The target is a nuclear transport factor 2 family protein from an unclassified Nitrospira.

Target sequence: MNAALMDAKQLASRYMHIVFENGDLDELYQIFHPALQFEGPLFKFASAEEYIEALKNSPPEHFGYEMIYAFEHDTTTCLIYRFTKPGVTTTMAQTFEVHHNRITHIHLIFDSSALQT

Starting minibinder: SREELERRIEKLEEYAEEHGSERAKKLAERAKKLLEKGKLKKVRTIFSFIKLWMSPEYRYVMQ

Structure prediction before any mutation:
């Protein structure tokens, strides 16, 4: 088994496993660039440490997602998936830009009003 | 504002007691410690994540 470079799709898949499938949040340090930029409708982060700390403070629990599309262009993967939790279903789009085998930019897009019914 | 965040933490504590929620209790404890340290942005981030993961708790806190 070789130490293969992971492309953006492989890194995005690993991210989804860690965050949505009860993975070990410390493994995010292996896939994030230290200067990660995260942008979403509810929060923004300017470093991997900032985002990982926020996830640890409020760990993801007991929800699901169903992949709809995965698109790739150059160093970027775009996932479109259905996010579900009790009483809530909403479609999310999330992009992952990768440089030097690390995720450097994440954009999360969804209608945050759907979370408040 | 600090006062608004204090009220939200109190509501989260009430929710935790009323529903026996250890998750809400732990989040309120973390938020309170961060507020005491003046880390207001981190406290707001906790409540943003509550909106994402914990809808009934968020609706209660925002009343």
């Amino acid at each position: 088994m070789n130490a293969a470079l992971m492309d953006a799709k492989q890194l995005a898949s690993r991210y989804m496993h860690i965050v949505f499938e009860n993975g070990d949040l410390d493994e995010l340090y292996q896939i994030f660039h230290p200067a990660l930029q995260f942008e979403g409708p509810l929060f923004k982060f300017a470093s991997a440490e900032e985002y990982i700390e926020a996830l640890k403070n409020s760990p993801p629990e007991h929800f699901g997602y169903e992949m709809i599309y995965a698109f790739e262009h150059d160093t970027t993967t775009c996932l479109i998936y259905r996010f579900t939790k009790p009483g809530v279903t909403t479609t999310m789009a999330q992009t992952f830009e990768v440089h030097h085998n690390r995720i450097t930019h994440i954009h999360l897009i969804f209608d945050s009003s759907a979370l408040q019914t | 504002s600090r006062e608004e965040l204090e009220r939200r933490i109190e509501k989260l504590e009430e929710y935790a007691e009323e529903h026996g929620s250890e998750r809400a209790k732990k989040l309120a404890e973390r938020a309170k410690k961060l507020l005491e340290k003046g880390k207001l942005k981190k406290v707001r981030t906790i409540f943003s994540f509550i909106k994402l993961w914990m809808s009934p708790e968020y609706r209660y806190v925002m009343q």

All structures and effects described here are computed predictions rather than measurements.

## Design 1

The binder's Leu27 rests against target Ser58, its Phe49 lies among Phe43, Phe45, Ala54, Leu55 and Ser58, and its Met54 grazes Lys85. Does L27Q+F49M+M54Y give the target a stronger partner?

Yes, a far stronger one is predicted, and it becomes the best design so far. Gln27 hydrogen-bonds to Ser58, while Met49 keeps the old contacts and adds target Tyr51. Tyr54 meets Glu61 and hydrogen-bonds to the Pro59 backbone, plausibly anchoring that target loop, though the mutations share the credit.

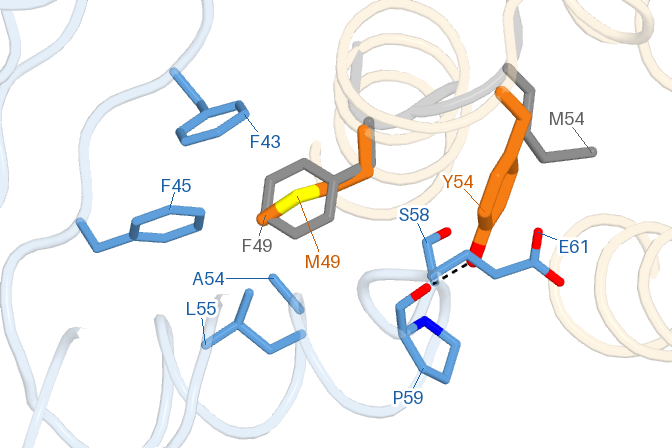
F49M and M54Y near target Phe43, Phe45, Pro59 and Glu61, with old side chains gray, new ones orange and target residues blue. Here and below, any dashes link polar atoms that lie close in one sampled model; the discussion ignores those that don't recur across predictions.

## Design 2

Binder Arg23 forms a salt bridge with target Glu61, beside the loop contacts of Tyr54. Is R23I+Y54F positive, negative or neutral for affinity?

Strongly negative, the prediction says. Ile23 still touches Glu61 but has no charge, and Phe54, lacking a hydroxyl, loses the bond to Pro59. Either polar loss could be responsible.

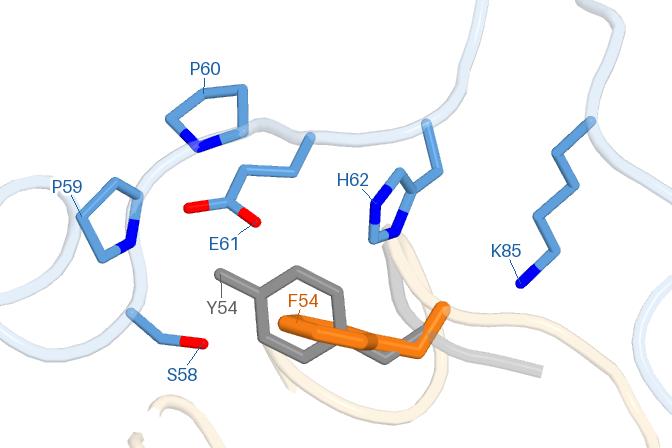
Y54F beside target Pro59, Glu61 and Lys85.

## Design 3

Like Arg23 with Glu61, binder Lys42 pairs with a target acid, Glu53. Would R23I+K42Y cost the binder some binding?

It would, with a large predicted loss. The binder cannot be placed reliably, perhaps because both salt bridges are removed.

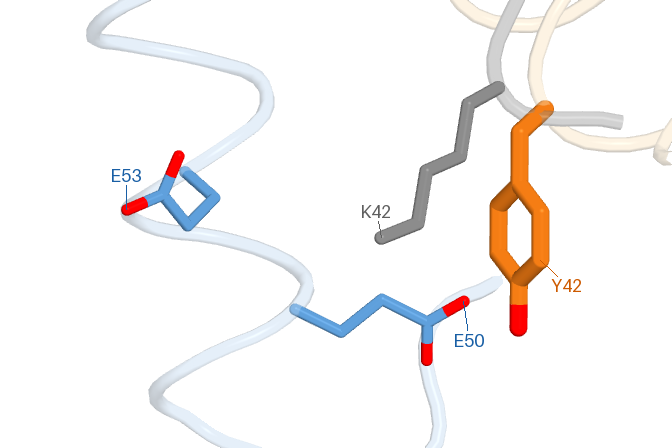
K42Y near target Glu50 and Glu53.

## Design 4

Binder Gln27 hydrogen-bonds to target Ser58, and Ile46 leans on Asn57. Should we expect Q27L+I46L to boost binding?

Yes, a boost is predicted, and both mutations carry forward. The restored Leu27 nestles against Ser58, while Leu46 keeps Asn57 and adds a backbone hydrogen bond with Ser58. Leucine may fit this helix better than beta-branched isoleucine, and the glutamine's bond appears dispensable.

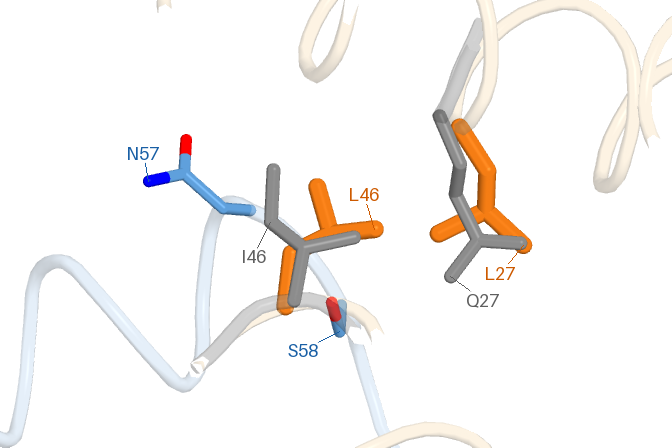
I46L and Q27L beside target Asn57 and Ser58.

## Design 5

Binder Leu52 sits among target Phe43, Phe110 and Leu115, and Pro56 touches Lys85 and Pro86. Does L52K+P56L make the association less stable?

Yes, much less stable in the model, with no dependable binding arrangement. Pushing a charge into that hydrophobic pocket is a likely cause, although Leu56 may contribute.

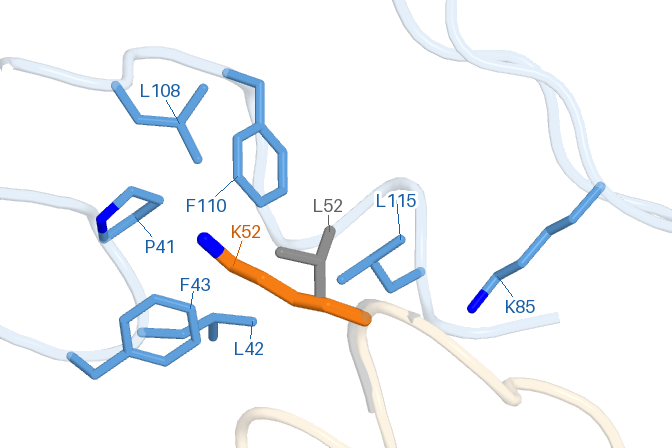
L52K laid onto the earlier design's pose, near target Phe43, Phe110 and Leu115.

## Design 6

Binder Lys51 lies along target Leu42 and Leu115, its backbone bonded to Lys85, while Tyr58 only brushes Glu61. Does K51E+Y58H make a stronger partner than the best design so far?

No, a far weaker one is predicted, and its placement is uncertain. Glutamate's shorter hydrocarbon stretch may cover the leucines poorly, but His58's part is unknown.

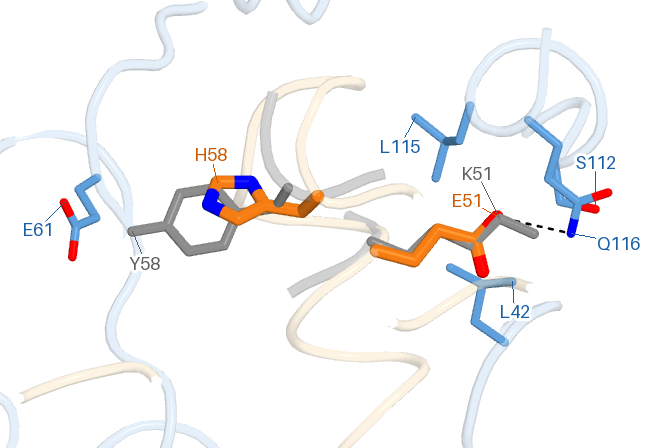
K51E and Y58H with target Leu42, Glu61 and Leu115.

## Design 7

Binder Lys42 pairs with target Glu53, and Thr45 contacts Phe45. How would you rate K42N+T45M for affinity?

Most likely very negative, by the prediction, which finds no convincing docking. Asparagine cannot replace the salt bridge, and methionine may be too long for its spot.

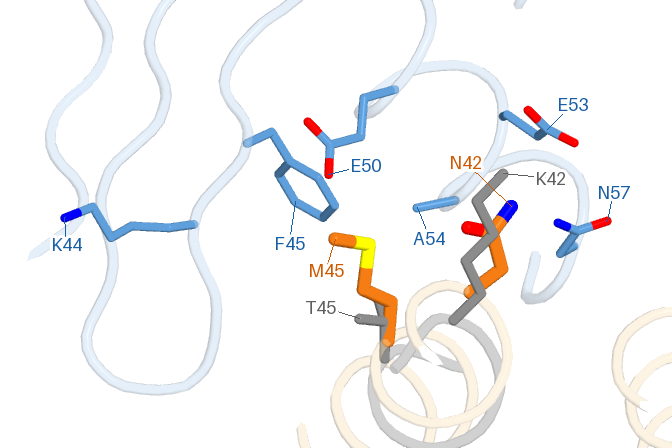
T45M and K42N near target Phe45 and Glu53.

## Design 8

Binder Leu46 contacts target Asn57 and Ser58, while Ser48 skims Leu42 and Phe43. Is it true that L46K+S48K would sacrifice binding?

True, binding is predicted to fall. Lys46 hydrogen-bonds to Ser58 and the Asn57 backbone, and Lys48 to the Leu42 backbone. However, binder Leu52 loses Phe110, and the new bonds may not repay the cost of drawing charges out of water.

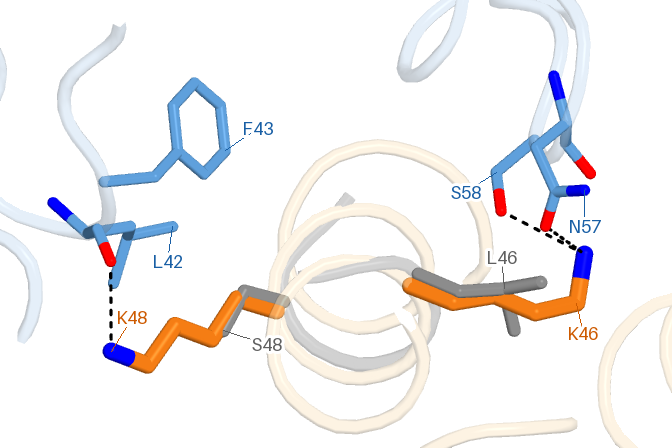
L46K and S48K with target Leu42, Phe43, Asn57 and Ser58.

## Design 9

Binder Arg23 holds its salt bridge to target Glu61, and Leu34, in the same helix, hardly reaches Asn57. Should R23H+L34P improve binding?

No, expect a steep decline in predicted binding. His23 offers Glu61 only a hydrogen bond, and Pro34 makes no lasting contact. Proline may also distort the helix, which would fit binder Leu27 leaving Ser58.

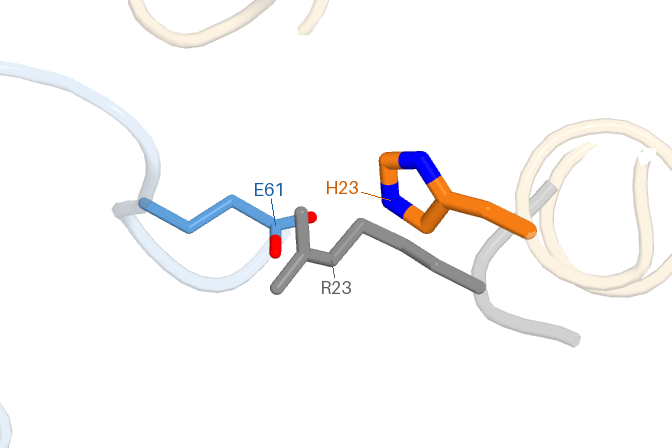
R23H beside target Glu61.

## Design 10

Binder Leu52 occupies the pocket by target Phe43 and Phe110, and Tyr54 lies along Ser58, Pro59 and Glu61. Does L52F+Y54H destabilize the association?

Yes, the modelled association becomes less stable. Phe52 reaches Leu42, Met92 and Leu108 but leaves Leu115, while His54 hydrogen-bonds to Ser58, Glu61 and the Pro59 backbone. These plentiful contacts do not explain the decline.

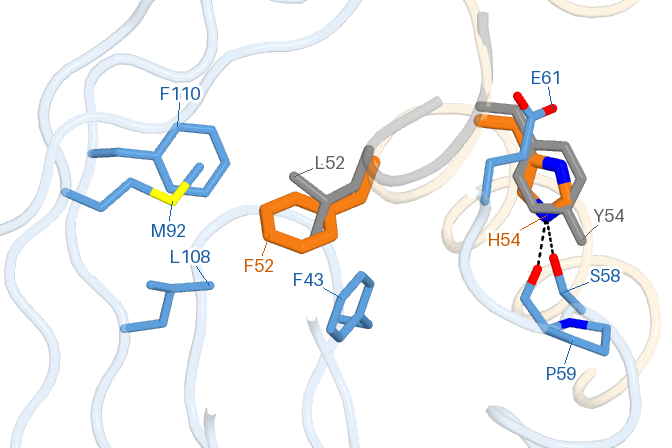
L52F and Y54H with target Phe43, Glu61, Met92 and Phe110.

## Design 11

Binder Tyr54 lies against target Glu61 and bonds to the Pro59 backbone, whereas Tyr58 scarcely meets Glu61. Would Y54D+Y58R offer the target a stronger partner?

No, the predicted partner is much weaker. Arg58 hydrogen-bonds to His62, but Asp54 gives up the Pro59 bond and puts a negative charge near Glu61, where repulsion probably hurts.

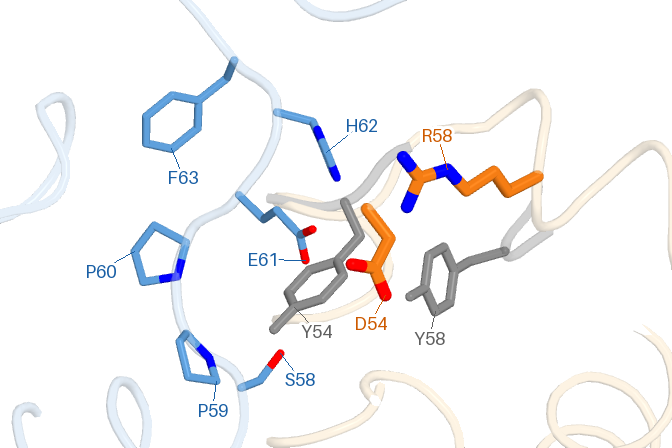
Y54D and Y58R near target Pro59, Glu61 and His62.

## Design 12

Binder Leu46 rests by target Asn57, and Trp53 is tucked among Val19, Phe20, Pro60 and Phe83. Which way does L46Q+W53R move affinity?

Sharply downward, the model suggests, with no settled position for the binder. Both mutations make nonpolar residues polar, and arginine seems especially ill suited to the tryptophan's oily pocket.

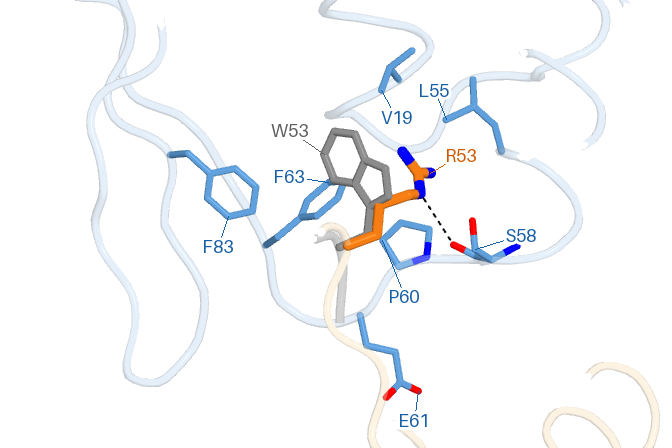
W53R among target Val19, Pro60, Phe63 and Phe83.

## Design 13

Binder Arg23 pairs with target Glu61, and Leu52 touches Phe43, Phe110 and Leu115. Would R23V+L52E forfeit some binding?

Yes, a great deal in the prediction, leaving the complex poorly defined. A salt bridge is removed and a charge enters the hydrophobic pocket, and either could explain it.

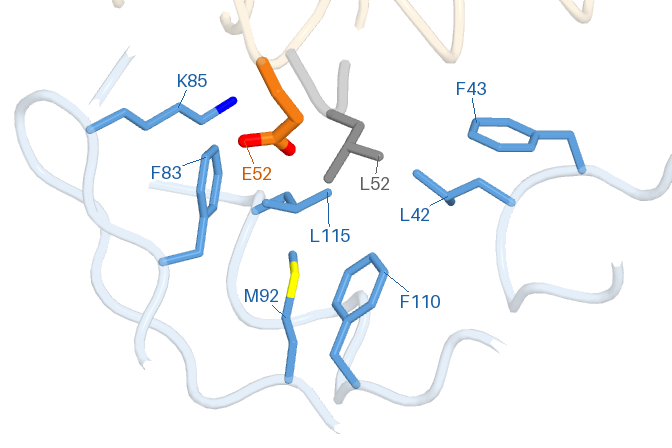
L52E laid onto the earlier design's pose, among target Phe43, Phe110 and Leu115.

## Design 14

Binder Leu46 touches target Asn57, Met49 spans Phe43, Ala54, Leu55 and Ser58, and Tyr58 grazes Glu61. Can we expect a boost from L46S+M49V+Y58R?

No, a large drop is predicted, without a trustworthy binding mode. Serine and valine may be too small to fill the vacated space, though Arg58's effect cannot be separated.

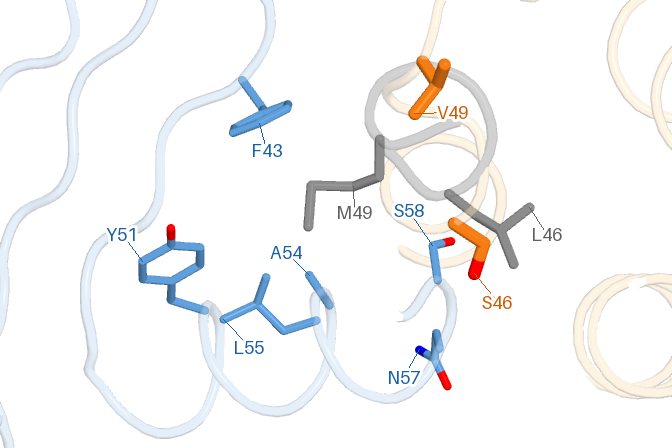
M49V and L46S laid onto the earlier design's pose, near target Phe43, Leu55 and Asn57.

## Design 15

Binder Ser55 makes a backbone hydrogen bond with target Glu61, and Pro56 sits against Lys85 and Pro86. Does S55W+P56L loosen the association?

Yes, the computed association is far less stable. Trp55 reaches Pro86, Gly87, Val88 and Thr117 but loses the Glu61 bond, and Leu56 finds no consistent partner. The bulky ring may shift this end of the binder unfavorably.

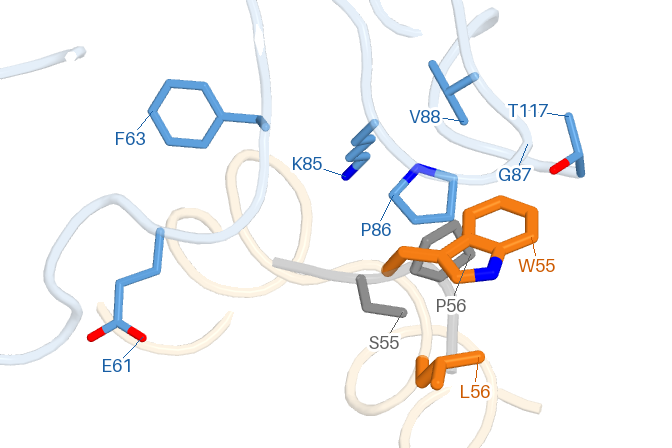
S55W and P56L near target Glu61, Lys85, Pro86 and Val88.

## Design 16

Binder Lys51 runs along target Leu42 and Leu115, and Pro56 touches Lys85 and Pro86. Does K51Y+P56D give a stronger partner than the best design so far?

Yes, a far stronger one is predicted, and both mutations carry forward. Tyr51 keeps the leucines and the backbone bond to Lys85, adds Ser112 and Gln116, and hydrogen-bonds to the Ser112 backbone. Its broad ring and hydroxyl plausibly suit this partly polar surface. Asp56 has no persistent target contact but could help indirectly.

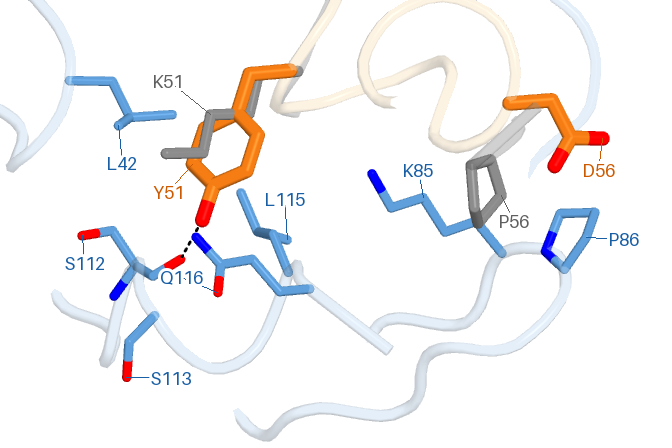
K51Y and P56D with target Leu42, Lys85, Ser112, Leu115 and Gln116.

## Design 17

Binder Ser48 now touches target Phe43, while Tyr54 contacts Glu61 and Phe63 and bonds to the Pro59 and Glu61 backbones. Is S48W+Y54N positive, negative or neutral for affinity?

Strongly negative in the prediction, which cannot seat the binder with confidence. Tryptophan may crowd the serine's site, and asparagine lacks tyrosine's reach and ring.

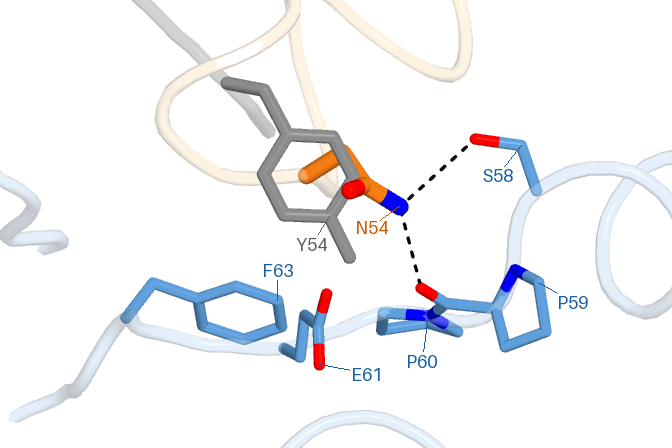
Y54N beside target Pro59, Glu61 and Phe63.

## The resulting binder

Design 16 is the best overall. It carries I46L+F49M+K51Y+M54Y+P56D and is predicted to bind far better than the start, with a confidently modelled interface.

Final sequence: SREELERRIEKLEEYAEEHGSERAKKLAERAKKLLEKGKLKKVRTLFSMIYLWYSDEYRYVMQ

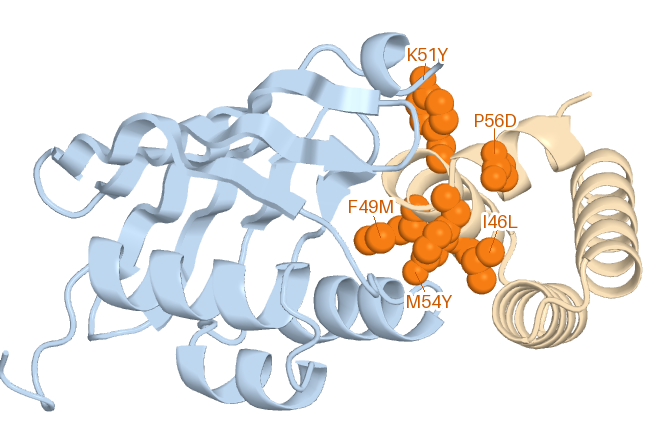
The final complex, with the target pale blue, the binder pale orange and side chains that differ from the start as orange spheres.

## What the target wants

The predictions favor a hydrophobic core supplied by the binder's third helix: Met49 against target Phe43, Phe45 and Leu55, Leu52 by Phe43 and Leu115, and Trp53 among Val19, Phe20, Pro60, Phe63 and Phe83. Binder Leu27 and Leu46 cover the neighboring Ser58 and Asn57.

At the edges, they favor tyrosines at binder positions 51 and 54, which combine ring contacts with hydrogen bonds to the target backbone near Ser112 and Pro59. They also favor positive charges at binder positions 23 and 42, facing target Glu61 and Glu53, and a small serine at 48 and 55.

The changes to avoid, on these predictions, are charges at binder positions 52 and 53, acids at 51 and 54, polar residues at 46, a shortened side chain at 49 and proline within the second helix. Because every design changes several residues together, these preferences remain inferences, and extra contacts alone do not ensure better predicted binding.